User: The target is a DUF3077 domain-containing protein from Candidatus Accumulibacter: MTTTATSFNYPSAAAPVYSIAEGASLGDLSDMLSARLAHLDAILAMTHGEAGEAFRTFRSDTQDTYLWGCRQLATECRELFEQVAARASHGTK

The starting design is a 67-residue minibinder: STDFKNLPPPVVRLFRRLGRIELVILALEKFGPGPLTPDQRRRVEEASRRINRARSMEEIDRIMDEV

This is the structural model for those sequences.
């Protein structure tokens, strides 16, 4: 039992609020990872070009929260990568 | 630390793609969402090229720390 998921927890919680399901297949993990990377690409595109000009007109705390969400999604991608890499390196099916 | 040498090429490409996405987030956090200065752009572009050649997640992390 080597779950190392990072999640949002309030001080009284000893475990993550959510985590990667133990029974998730390598294929499911890879598909989710690909989807999350595509989500991040689309979300970050809103900070560039004409959308980026609009983004910069929002309040500073809105911009900060947006980037915080992006960082959190990237953290989830890191956890998915660790699972995928562990299974791919050791031949786990 | 995850060494890419033992990973299938499609998996390595996903790791490098994540690294490039994290670089975009880092640049936004560090330099702000406005246009990058020429020096900032050069640094980000150089980091992106190094990430595309990275052989481990530790190497990607080191590249990011230098930006």
């Amino acid at each position: 039992m080597t779950t190392t998921a990072t999640s949002f927890n309030y001080p009284s919680a000893a475990a993550p609020v959510y985590s990667i399901a133990e029974g998730a297949s390598l294929g499911d993990l890879s598909d989710m990872l690909s989807a999350r990377l595509a989500h991040l690409d689309a979300i970050l595109a809103m900070t560039h070009g004409e959308a980026g000009e609009a983004f910069r007109t929002f309040r500073s705390d809105t911009q900060d929260t947006y980037l915080w969400g992006c960082r959190q999604l990237a953290t989830e991608c890191r956890e998915l990568f660790e699972q995928v890499a562990a299974r791919a390196s050791h031949g786990t099916k | 630390s995850t060494d890419f040498k033992n990973l299938p090429p499609p998996v390595v490409r996903l790791f490098r793609r994540l690294g490039r996405i994290e670089l975009v987030i880092l640049a936004l956090e560090k330099f702000g969402p406005g246009p990058l200065t020429p020096d900032q752009r050069r640094r980000v572009e150089e980091a992106s090229r190094r990430i595309n050649r990275a052989r481990s997640m530790e190497e990607i992390d080191r590249i990011m720390d230098e930006v």

Where do they meet?

Advisor: The binder's first helix lies along a mostly helical, hydrophobic face of the target that includes Leu37, Leu44, Leu67 and Phe81, with charges at Asp41, Arg71 and Arg78. All structures and binding changes here are computed, not measured.

User: Is M57E harmful or helpful to the complex?

Advisor: Very harmful, by prediction. Met57, in the binder's third helix, rests against target Arg78. Glutamate makes a salt bridge with that arginine but also sits near target Glu82. Repulsion and the loss of a nonpolar side chain probably outweigh the new bridge.

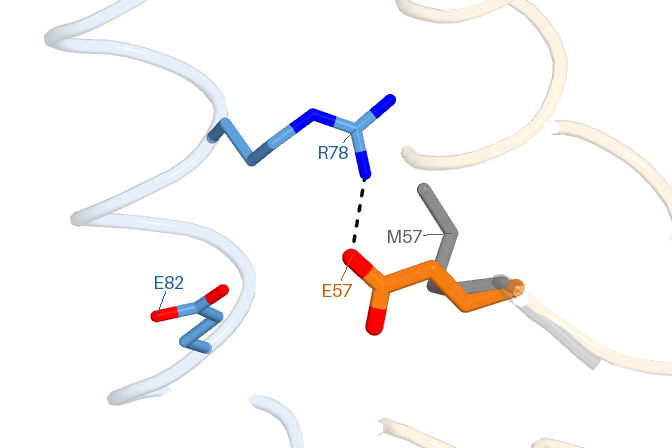
M57E beside target Arg78 and Glu82, with the old side chain gray, the new one orange and target residues blue. Only one of the repeated predictions is pictured each time, with dashes for its possible hydrogen bonds; the text goes by what most predictions agree on, which may be fewer bonds.

User: Does D61L favour binding or disfavour it?

Advisor: It disfavours predicted binding. Asp61, also in the binder's third helix, forms a salt bridge with target Arg78, which leucine hardly reaches. Binder Glu22 picks up contacts with target Arg71 and Ala74, apparently too little to replace that charge pair.

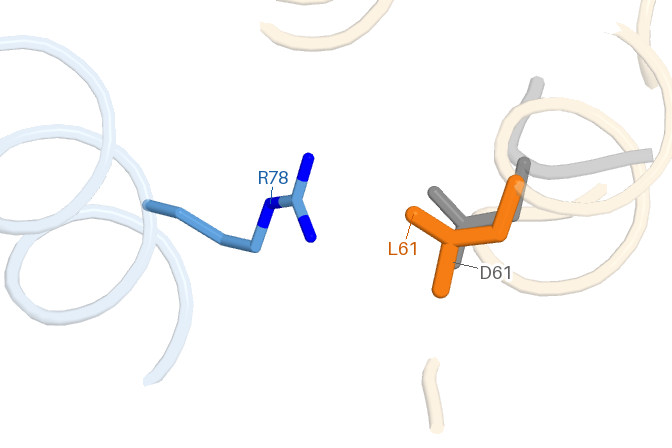
D61L beside target Arg78.

User: Does E29D cost us anything in binding?

Advisor: Yes, binding is predicted to weaken. Glu29, in the binder's first helix, pairs with target Arg71, and aspartate keeps that salt bridge. The shorter side chain may hold it less comfortably, but the contacts alone don't explain the loss.

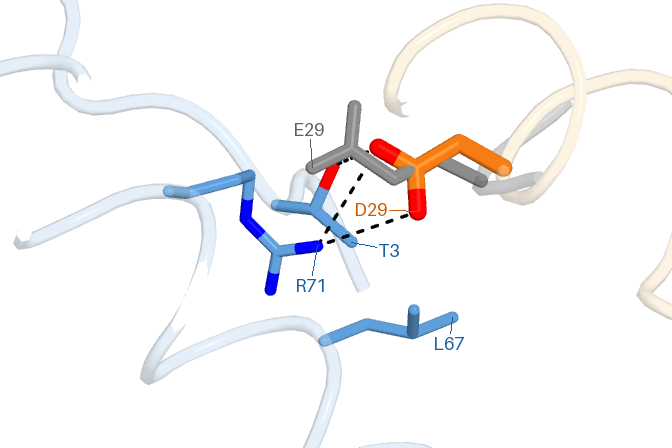
E29D with target Leu67 and Arg71.

User: Give me a call on L7R/I21F: keep, cut, or indifferent?

Advisor: Cut; modelled binding worsens. Leu7, in a binder loop, touches target Ala85, whereas arginine finds no lasting partner. In the first helix, phenylalanine keeps Ile21's contacts with target Leu37 and Leu40 and adds Asp41 and Leu44. Either swap could be responsible.

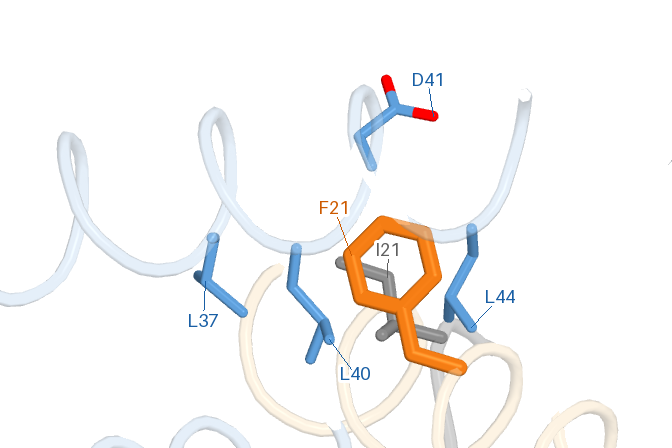
I21F among target Leu37, Leu40, Asp41 and Leu44.

User: Does I25S harm the complex or help it?

Advisor: It is predicted to harm it badly. Ile25, in the binder's first helix, nestles against target Leu44, Cys70 and Arg71. The serine mutant cannot be placed reliably, so its contacts are unknown. A small polar group plausibly deprives the helix of a hydrophobic anchor.

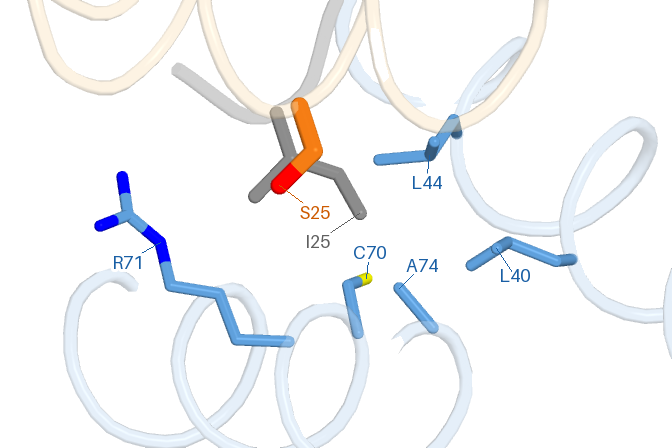
I25S with target Leu44, Cys70 and Arg71.

User: Is binding favoured or disfavoured by E29W?

Advisor: Strongly disfavoured in the prediction. Tryptophan lies against target Leu67 and Arg71 but cannot make glutamate's salt bridge to the arginine. Charge seems to matter more here than added surface.

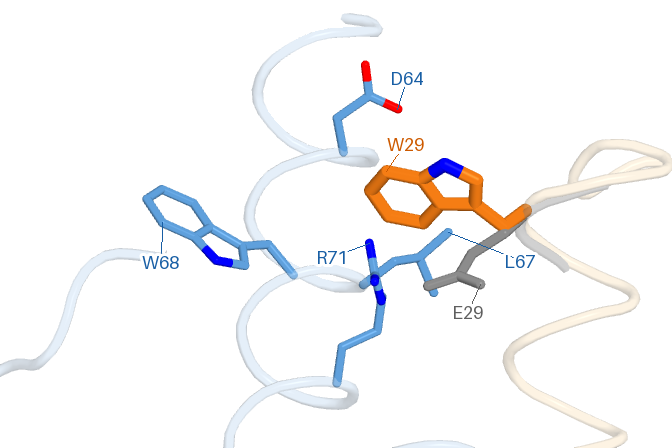
E29W near target Asp64, Leu67, Trp68 and Arg71.

User: Is there a binding cost to V24Q?

Advisor: No, it gains predicted binding, and this mutant replaces the starting design as the running best. Both side chains touch target Leu44 from the first helix, while binder Met57 now reaches target Phe81. Glutamine may suit a spot beside target His48, offering a nonpolar stem and a polar tip, though the contacts don't settle the cause.

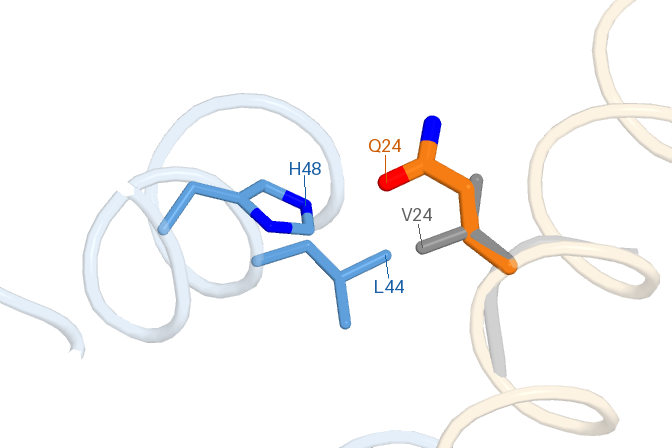
V24Q beside target Leu44 and His48.

User: On that background, is Q24M a keep, a cut, or indifferent?

Advisor: Cut; computed binding worsens, so Gln24 stays. Methionine still meets target Leu44 and adds His48, while binder Val11 loses target Val84. Since methionine is similar in length, the result suggests that glutamine's polar amide is useful.

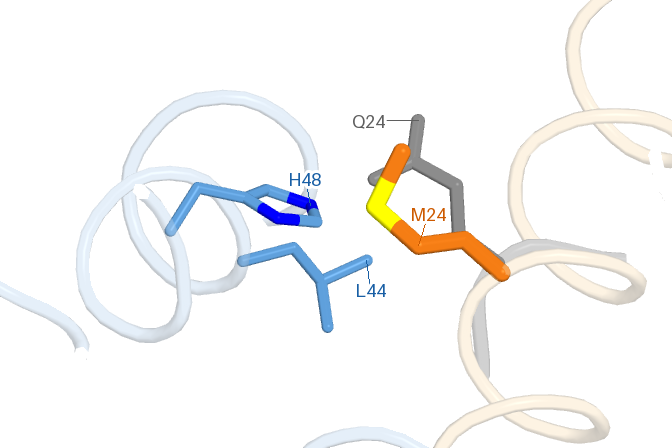
Q24M beside target Leu44 and His48.

User: Is L18W helpful or harmful?

Advisor: Very harmful to modelled binding. Leu18, midway along the binder's first helix, fits against target Leu37, Cys77 and Arg78. Tryptophan retains these and hydrogen-bonds to the backbone of target Ala74, but binder Glu22 switches its salt bridge from target Arg78 to Arg71. The large ring may disturb the surrounding fit.

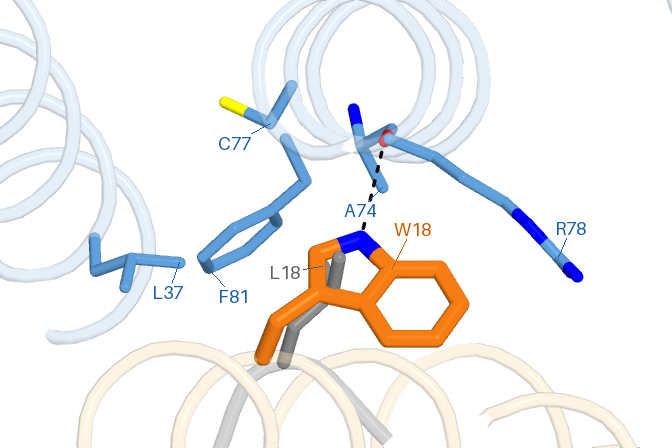
L18W among target Leu37, Ala74, Cys77, Arg78 and Phe81.

User: Does V11A/I25L favour binding or disfavour it?

Advisor: Disfavours it, by prediction. In the first helix, alanine gives up Val11's contact with target Val84 and only grazes Phe81. Leucine at 25 keeps target Cys70 and Arg71 but trades Leu44 for Leu67, and binder Gln24 loses Leu44 too. Both sites shed a hydrophobic contact, so neither swap can be singled out.

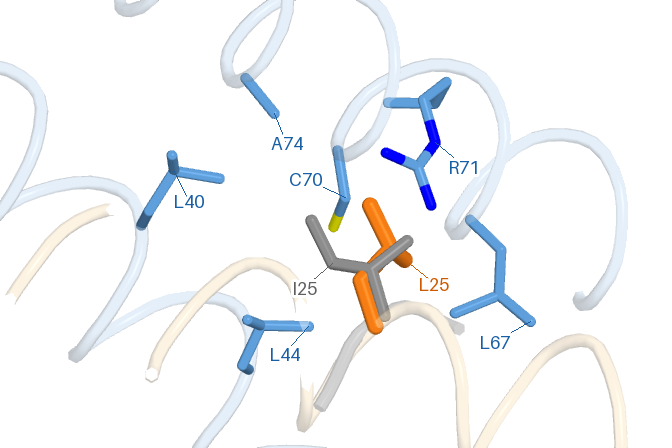
I25L with target Leu44, Leu67, Cys70 and Arg71.

User: Does V11I/P35Q cost us any binding?

Advisor: No, predicted binding improves, and both swaps join V24Q in the running best. Isoleucine keeps valine's contact with target Val84. In the binder's loop, Pro35 only brushes target Arg56, whereas Gln35 lies against target Gly49 and Glu53, with a backbone hydrogen bond to the latter. Binder Leu18 also gains target Phe81. The loop contacts could explain the gain, but neither swap is tested alone.

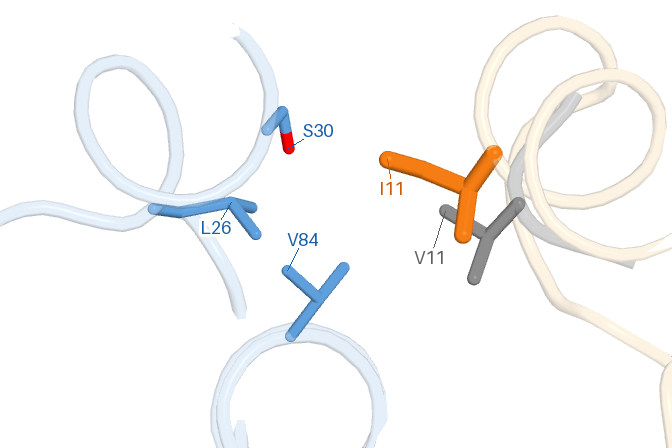
V11I near target Leu26, Ser30 and Val84.

User: Your call on E29L: keep, cut, or indifferent?

Advisor: Cut; expected binding falls sharply. Leucine touches target Leu67 and Arg71, but the salt bridge is gone, as are several contacts further along the helix. Both uncharged replacements fare much worse, while aspartate costs less, which points to a need for negative charge here.

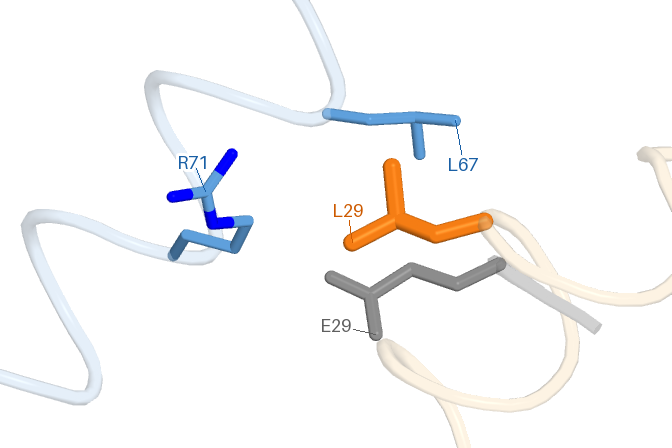
E29L beside target Leu67 and Arg71.

User: Would F15M/Q24I help or harm the complex?

Advisor: Harm it, as modelled. Phe15, in the binder's first helix, spans target Leu33, Phe81, Val84 and Ala85, and methionine keeps only Leu33 and Phe81. Isoleucine at 24 retains target Leu44 but loses His48, which Gln24 touches in the running best. Either loss could matter.

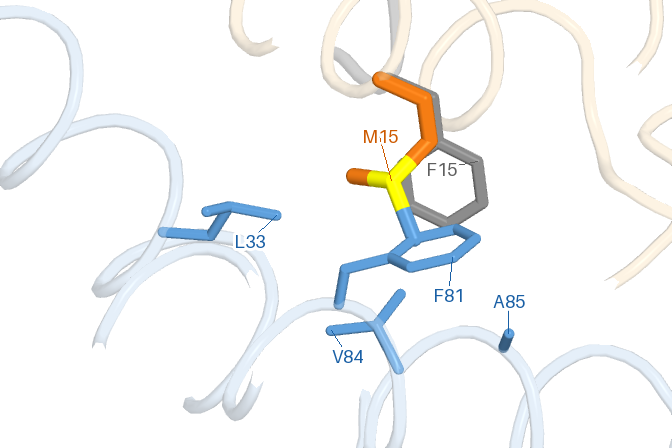
F15M among target Leu33, Phe81, Val84 and Ala85.

User: Does F15L alone favour or disfavour binding?

Advisor: It disfavours computed binding. Of phenylalanine's target partners, leucine keeps only Phe81, and binder Leu18 loses its own contact with that ring. Leucine seems an incomplete substitute at this patch.

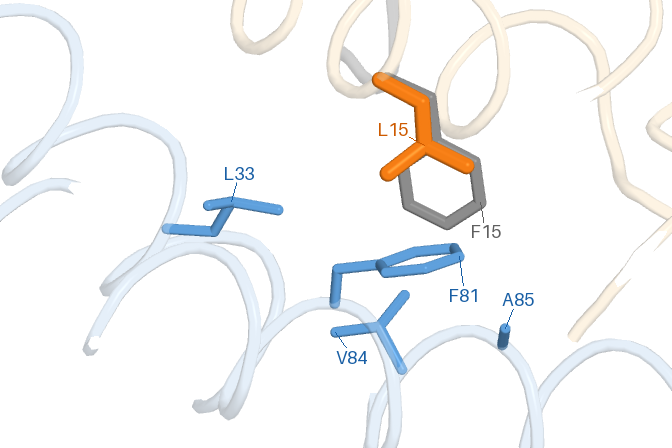
F15L among target Leu33, Phe81, Val84 and Ala85.

User: Do we lose any binding with F15G?

Advisor: No, binding is predicted to improve, and F15G enters the running best. Glycine scarcely meets target Phe81, but binder Phe4 now settles against it, while binder Leu7 and Pro8 meet target Ala85 and Ala88. Removing the side chain may make room for the N-terminal loop's own aromatic ring, a contact gained with neither methionine nor leucine.

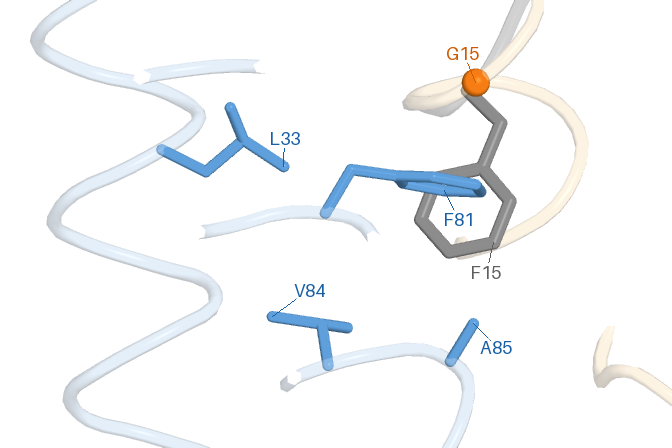
F15G among target Leu33, Phe81, Val84 and Ala85.

User: Keep, cut, or indifferent on P33H?

Advisor: Indifferent; predicted binding is about flat, and Pro33 stays. This loop proline rests on target Thr47, Phe55 and Arg56. Histidine instead contacts target Gln63 and Leu67, with a hydrogen bond to Gln63 and a backbone one to Arg56. Some first-helix contacts disappear, so gains and losses may cancel.

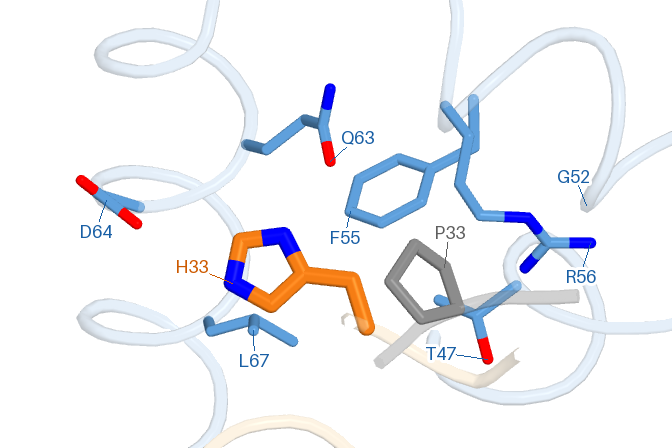
P33H near target Thr47, Phe55, Arg56, Gln63 and Leu67.

User: Is P8Y/I21V harmful or helpful?

Advisor: Neither; the prediction is roughly neutral, and the pair is not carried forward. Tyrosine only skims target Ala88, where the loop's Pro8 makes contact. Valine keeps Ile21's hold on target Leu37 and Leu40 but loses Asp41. Those leucine contacts may suffice, although the swaps could also offset each other.

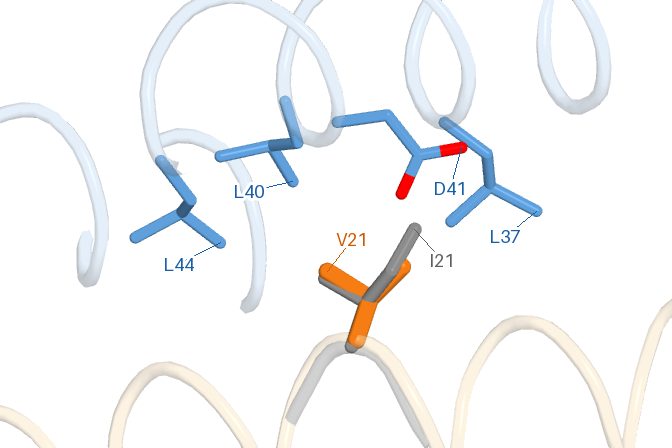
I21V with target Leu37, Leu40, Asp41 and Leu44.

User: Which design is best overall?

Advisor: The V11I/F15G/V24Q/P35Q mutant, whose interface is confidently modelled and whose predicted binding is far better than the start's: STDFKNLPPPIVRLGRRLGRIELQILALEKFGPGQLTPDQRRRVEEASRRINRARSMEEIDRIMDEV

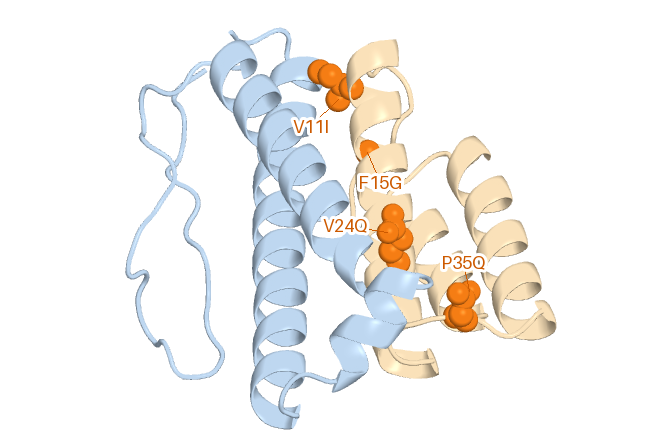
The final complex, with the target pale blue, the binder pale orange and the V11I/F15G/V24Q/P35Q swaps as orange spheres.

User: What does this target want from a binder?

Advisor: The predictions favour a helix with medium-sized hydrophobic side chains, Leu18, Ile21 and Ile25, against target Leu37, Leu40, Leu44, Cys70 and Cys77. Around them they favour matched charges: binder Glu29 with target Arg71, binder Glu22 and Asp61 with target Arg78, and binder Arg17, never varied, with target Asp41.

They also prefer binder Gln24, which hydrogen-bonds to target His48 in the final complex, and Gly15, which may let binder Phe4 reach target Phe81. Binder Ile11 and Gln35 are favoured as a pair.

In the binder, they argue against tryptophan at 18, serine at 25, methionine at 24 and leucine at 15. They also disfavour shortening Glu29, making 29 or 61 hydrophobic, and placing an acid at 57 beside target Glu82.